# Designing a helical minibinder against the RanBD1 domain of RanBP2

This site on the RanBD1 domain of human RanBP2, an E3 SUMO-protein ligase, mixes nonpolar, polar and charged groups across strands and loops. A binder has to cover that surface while compensating for the water it strips from polar atoms.

Target sequence: HFEPVVQMPEKVELVTGEEDEKVLYSQRVKLFRFDAEVSQWKERGLGNLKILKNEVNGKLRMLMRREQVLKVCANHWITTTMNLKPLSGSDRAWMWLASDFSDGDAKLEQLAAKFKTPELAEEFKQKFEECQRLLLD

Starting design, a 68-residue minibinder: SLAYEIIQAMEFLMRLLKKGYPRAAKGGPKAWAEWKEAVQVAMEQLMQLIRALQRQRERERERERERQ

In silico complex, binder last:
Amino acid sequence: HFEPVVQMPEKVELVTGEEDEKVLYSQRVKLFRFDAEVSQWKERGLGNLKILKNEVNGKLRMLMRREQVLKVCANHWITTTMNLKPLSGSDRAWMWLASDFSDGDAKLEQLAAKFKTPELAEEFKQKFEECQRLLLD
Amino acid sequence: SLAYEIIQAMEFLMRLLKKGYPRAAKGGPKAWAEWKEAVQVAMEQLMQLIRALQRQRERERERERERQ
Repeated sequence: HFEPVVQMPEKVELVTGEEDEKVLYSQRVKLFRFDAEVSQWKERGLGNLKILKNEVNGKLRMLMRREQVLKVCANHWITTTMNLKPLSGSDRAWMWLASDFSDGDAKLEQLAAKFKTPELAEEFKQKFEECQRLLLD
Repeated sequence: SLAYEIIQAMEFLMRLLKKGYPRAAKGGPKAWAEWKEAVQVAMEQLMQLIRALQRQRERERERERERQ
């Protein structure tokens, strides 16, 4: 039995694993990953970078999906040991290291997000640091 | 675990030093600057993870002593 085409029902619920999470922050960014093998920044995607809080366990994570195809391109916890550093040559980008599991198994990645304006970049930094303070409490 | 994260950071740093360095050295001033910045960030992260692990182990020892 084969059904080659299915019209999407109007009310199909998409299960993304975000159903029990509150969105604390969302901003459209261009995401980059540093390829250590060739020492080059490579574009990972364009979309909304979100900070999500799990209301059941209080954990905070960053999640980003590419806006065109919805594939996860960043997915990692926020920890108190993470640091945002300015990316040289930009007034609106932050870089950081994180154990990212967007591709399955956790792997340490050096990521950077470029914001549309310096003000938007600063807003992200403030929210990120606020989230780190919540983890210390 | 913090120990696993430390191992990952060390492996990432080793890739930068072994494989990234020859490419950065040939890539001109921008590539060189980006490589140096990546190394610095990875080293700083490694140090913070090590300090965090040390604090975690000390707090575990303190709690064990308090139970006895």

The binder's first helix lies against target residues including A36, E37 and L108, while its second runs past target W41, S88, M95, K85 and T81. Each trial is compared with the working design, the best one so far. All structures and outcomes here are computed predictions, untested by experiment.

## Trial 1: Q45->N

Predicted binding is essentially unchanged by Q45->N. On helix 2, the binder's glutamine hydrogen-bonds to the backbone of target T81 and rests against target L97. The shorter asparagine keeps only the L97 contact. Binder Q8 also loses its hydrogen bonds to target S99 and A106, and binder F12 leaves target A36, so these interactions appear dispensable here. The starting design remains the working design.

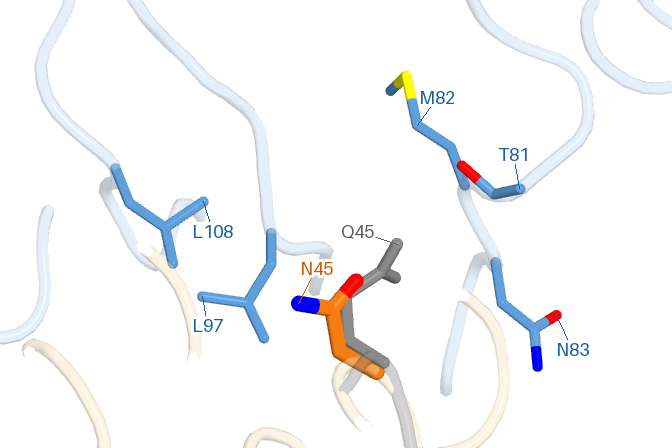
Q45->N near target T81, N83 and L97, with the old side chain in gray, the new one in orange and target residues in blue. Here and below, any dashes link polar atoms that lie close in one sampled model; the description keeps to bonds found in a majority of the models.

## Trial 2: E37->L

Binder mutation E37->L brings a large predicted loss and is dropped. This helix 2 glutamate hydrogen-bonds to the backbone and side chain of target S88 while lying against target M95. Leucine still touches M95, but its side chain cannot hydrogen-bond, which probably costs the helix a polar anchor. Binder V41 also loses contact with target M95 and L97, and binder Q45 switches its backbone partner from target T81 to L97.

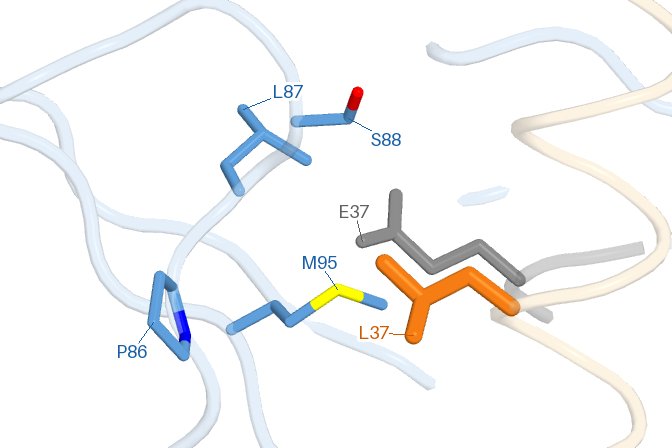
Binder E37->L beside target P86, L87, S88 and M95.

## Trial 3: K19->S

With K19->S, the design ranks about the same. The helix 1 lysine forms a salt bridge with target E37, and serine stays in contact through a hydrogen bond instead. A neutral polar partner seems sufficient for this loop carboxylate. The working design keeps K19.

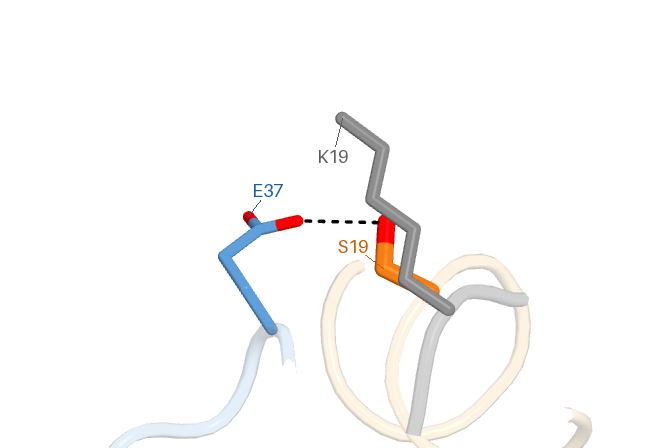
K19->S next to target E37.

## Trial 4: V41->D

V41->D is computed to be strongly unfavorable and is discarded. The valine, on helix 2, nestles against target K85, M95 and L97. The aspartate variant cannot be placed reliably on the target, so its contacts are unknown. Burying a carboxylate against methionine and leucine plausibly costs more than the nearby lysine could repay.

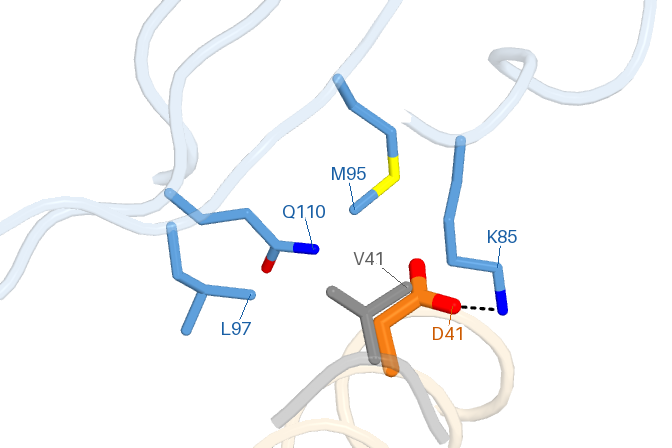
V41->D with target K85, M95, L97 and Q110.

## Trial 5: E34->M

E34->M leaves predicted binding much as it was. The binder's helix 2 glutamate leans on target W41, and methionine touches target F34 as well, suggesting that this aromatic patch does not require a charge. The wider contact brings no net benefit, and binder Q8 and F12 lose the same interactions as in trial 1. E34 stays.

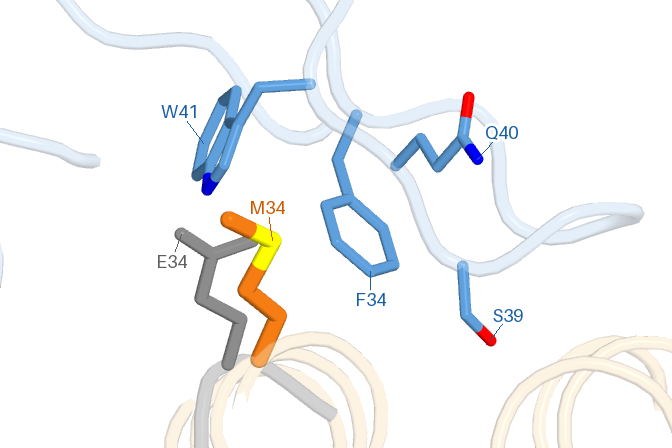
Binder E34->M near target F34, S39, Q40 and W41.

## Trial 6: G20->Y and Q48->T

Together, G20->Y and Q48->T make the design far less likely to bind, by the model. On helix 1, the glycine backbone hydrogen-bonds to target S39; tyrosine loses that bond and lies against target A36 and E37. On helix 2, Q48 only grazes target T81 and N83, whereas threonine contacts T81 and hydrogen-bonds to N83.

A bulky ring may disturb the close approach to the target loop, and binder R23 does form new contacts there, with target E37. The effects cannot be separated, and neither mutation is kept.

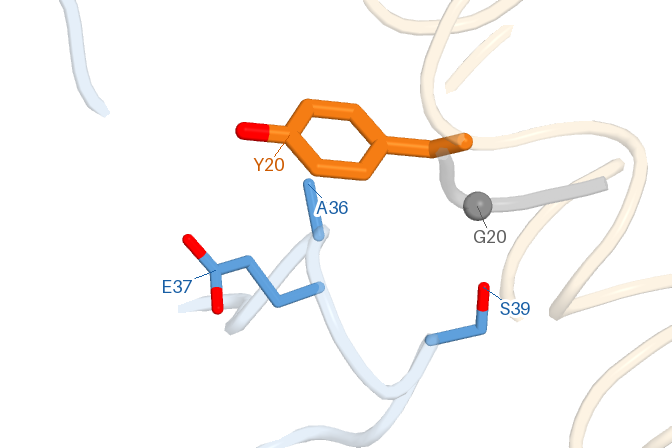
G20->Y beside target A36, E37 and S39.

## Trial 7: F12->Q and Q45->T

Predicted binding is greatly reduced by F12->Q with Q45->T. The helix 1 phenylalanine spans target A36, L97, L108 and Q110, while binder Q45 reaches target T81 and L97. No dependable bound arrangement emerges for the variant. Putting an amide on a largely nonpolar patch is a plausible cause, though the short, branched threonine may also contribute. The working design stands.

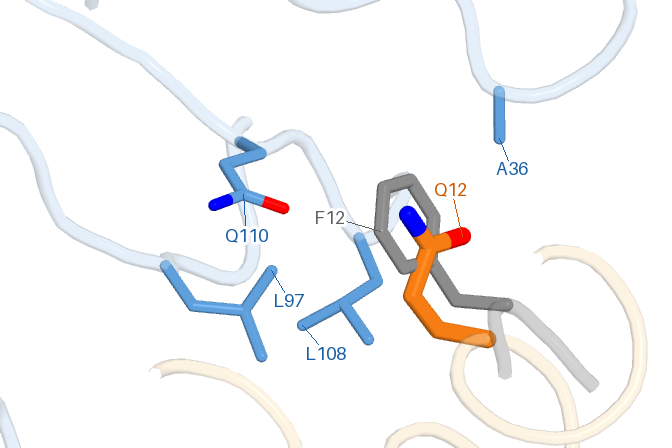
F12->Q with target A36, L97, L108 and Q110.

## Trial 8: G20->I and E37->D

The binder carrying G20->I and E37->D probably ranks worse and is not carried forward. Isoleucine touches target F34 and A36 but gives up glycine's backbone bond to target S39. Aspartate preserves the hydrogen bonds to target S88 and the contact with target M95, and adds a salt bridge to target K85. This casts suspicion on position 20, as in trial 6, although neither trial isolates it.

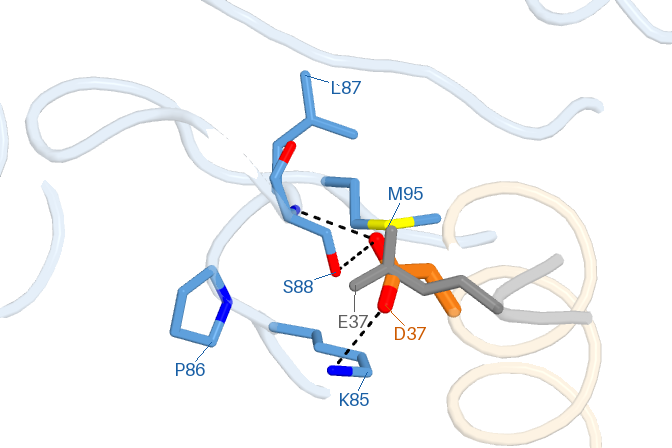
Binder E37->D among target K85, P86, S88 and M95.

## Trial 9: E44->W

E44->W gives a predicted loss. The helix 2 glutamate forms a salt bridge with target K85, while tryptophan lies across target N83 and K85 without pairing the charge. This polar loop seems to prefer a complementary charge to a broad ring. Binder Q8 and F12 also shed contacts, but the same losses are tolerated in trials 1 and 5. E44 is retained.

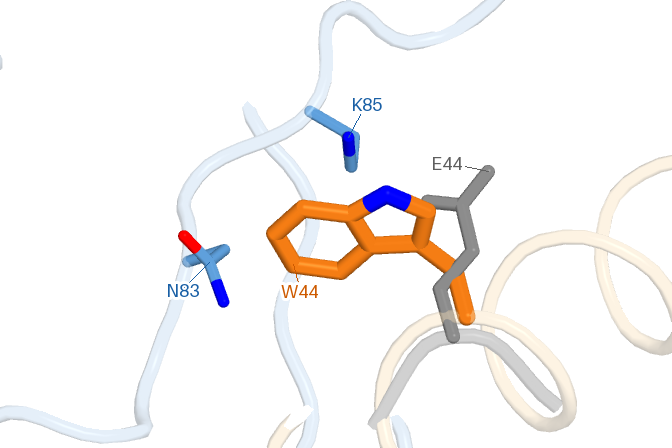
E44->W next to target N83 and K85.

## Trial 10: Q45->A

The design ranks far worse with Q45->A, so glutamine stays. Alanine cannot bond to the backbone of target T81 and scarcely reaches target L97. Binder V41, a helical turn away, also loses target M95 and L97. Since asparagine is tolerated without the T81 bond, the likelier requirement is enough side chain to cover L97 and support the neighboring packing.

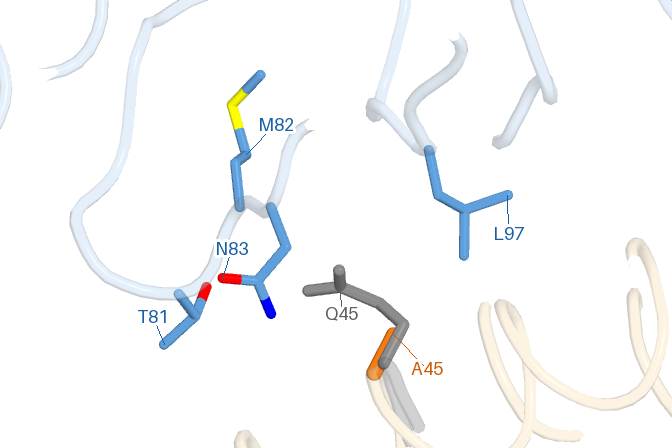
Q45->A near target T81, M82, N83 and L97.

## Trial 11: Q8->Y and W35->D

Combining Q8->Y with W35->D is computed to be highly unfavorable, and both are dropped. In the working design, Q8 on helix 1 hydrogen-bonds to target S99 and the backbone of target A106, and W35 on helix 2 covers target S39. The variant's position on the target is too uncertain to assign contacts. Exchanging a large ring for a charged, poor helix former could harm both packing and fold, but either mutation may be responsible.

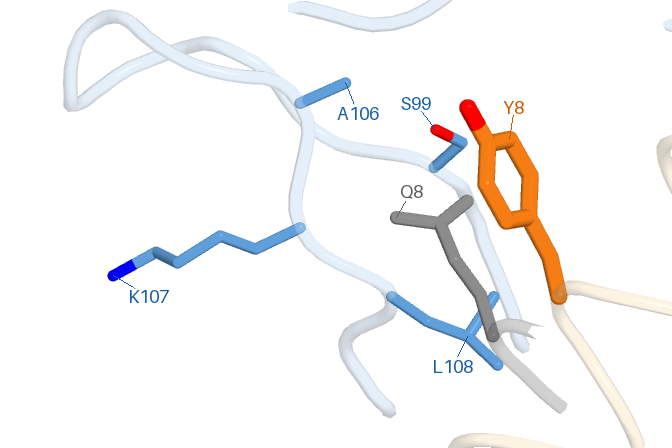
Q8->Y with target S99, A106, K107 and L108.

## Trial 12: A31->Q

Predicted binding is improved by A31->Q. This helix 2 alanine has no consistent contact with the target. Glutamine reaches far enough to hydrogen-bond to the backbone of target V38 and rest against target S39. The gain likely comes from extending the edge of the interface without sacrificing existing contacts. Q31 joins the working design.

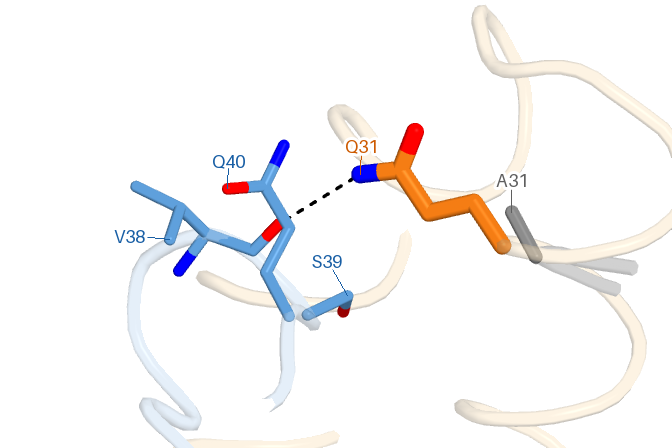
A31->Q beside target V38, S39 and Q40.

## Trial 13: A9->L and F12->W

A9->L with F12->W yields a predicted gain, and both helix 1 mutations are carried forward. Leucine settles against target L108, which alanine only brushes. Tryptophan keeps phenylalanine's contacts with target A36, L97, L108 and Q110 and extends to target F34. Elsewhere, binder Q31 gains contact with target Q40, and binder Q45 hydrogen-bonds to target N83. Fuller coverage of the nonpolar strand surface is a reasonable explanation, with the credit belonging to the pair.

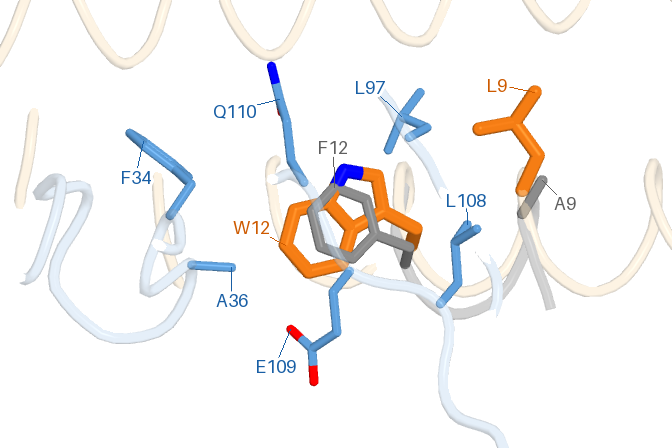
F12->W and A9->L among target F34, A36, L97, L108 and Q110.

## Trial 14: Q8->Y and E34->I

With Q8->Y and E34->I, the design is less likely to bind, by the model, and neither is adopted. Binder Q8 now lies against target L108, as does its tyrosine replacement. Isoleucine trades glutamate's contact with target W41 for one with target F34. Binder Q31 loses its packing against target S39 and Q40, though it gains a bond to the S39 backbone.

The tolerated methionine of trial 5 keeps the W41 contact, so its loss may matter here. However, Y8 appears only in unfavorable pairs and could share the blame.

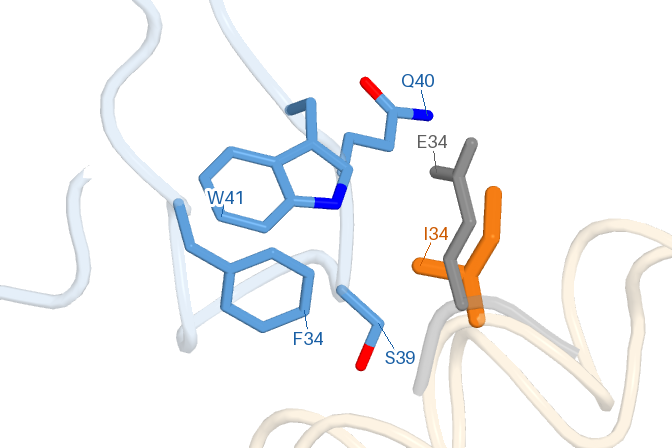
Binder E34->I near target F34, S39, Q40 and W41.

## Trial 15: E37->Q

Binder mutation E37->Q is computed to be roughly neutral. Glutamate bonds to the backbone and side chain of target S88; glutamine bonds to the backbone at target P86 and S88 and still touches target M95. Binder W12 loses contact with target F34. Set beside the leucine result, this suggests that hydrogen bonding to the loop matters more than negative charge. The working design keeps E37.

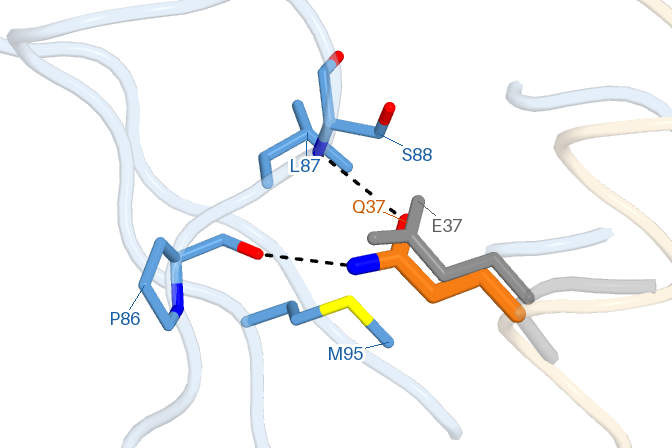
Binder E37->Q beside target P86, L87, S88 and M95.

## Trial 16: V41->F

V41->F ranks slightly better and enters the working design. At this stage the valine touches only target K85 and M95. Phenylalanine retains these and reaches target W96 and L97. Together with the aspartate result, this points to a nonpolar position with room for a larger side chain.

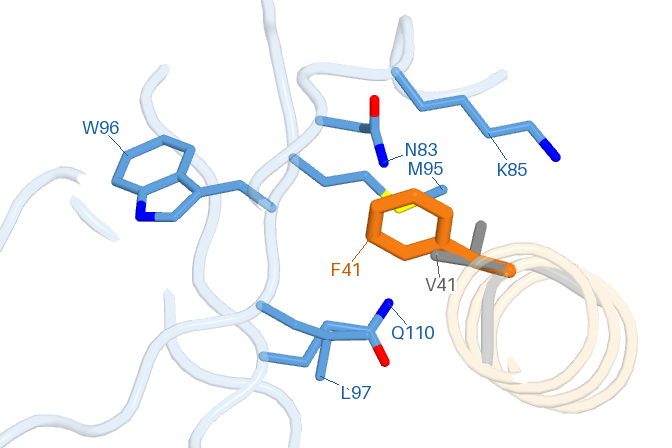
Binder V41->F with target K85, M95, W96 and L97.

## The design with A9->L, F12->W, A31->Q and V41->F

The best design overall carries these four mutations. It ranks far better than the start, and its interface is predicted with confidence.

Final sequence: SLAYEIIQLMEWLMRLLKKGYPRAAKGGPKQWAEWKEAVQFAMEQLMQLIRALQRQRERERERERERQ

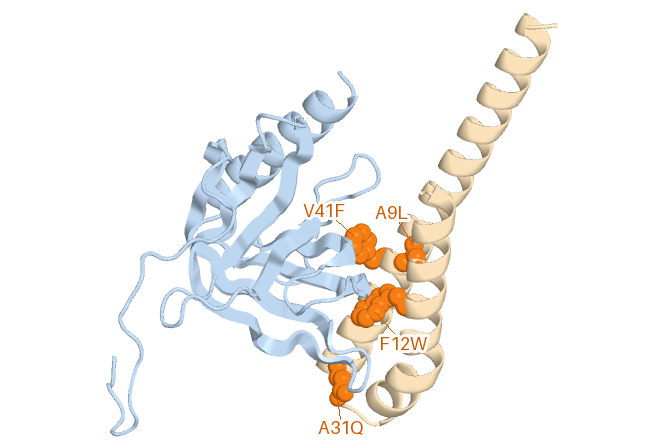
The final complex, with the target in pale blue, the binder in pale orange and side chains that differ from the start as orange spheres.

## What this target wants from a binder

The predictions favor a nonpolar center over target F34, M95, L97 and L108. Binder L9 and W12, tested together, supply much of it, and phenylalanine has a slight edge over valine at binder position 41. Binder position 45 appears to need enough reach to cover target L97, which glutamine and asparagine both provide.

Around that center, they favor polar groups matched to the target's loops and strand edges. On the binder, that means glutamine at 31 for the target V38 backbone, glutamate or glutamine at 37 for target S88, and glutamate at 44 for target K85. Binder position 19 tolerates serine, and position 34 tolerates methionine, which preserves contact with target W41.

The binder changes most clearly disfavored are aspartate at 41, leucine at 37, alanine at 45 and, less severely, tryptophan at 44. Evidence from paired mutations is weaker, but it supports keeping G20, W35 and an aromatic residue at 12, and treating tyrosine at 8 and isoleucine at 34 with caution.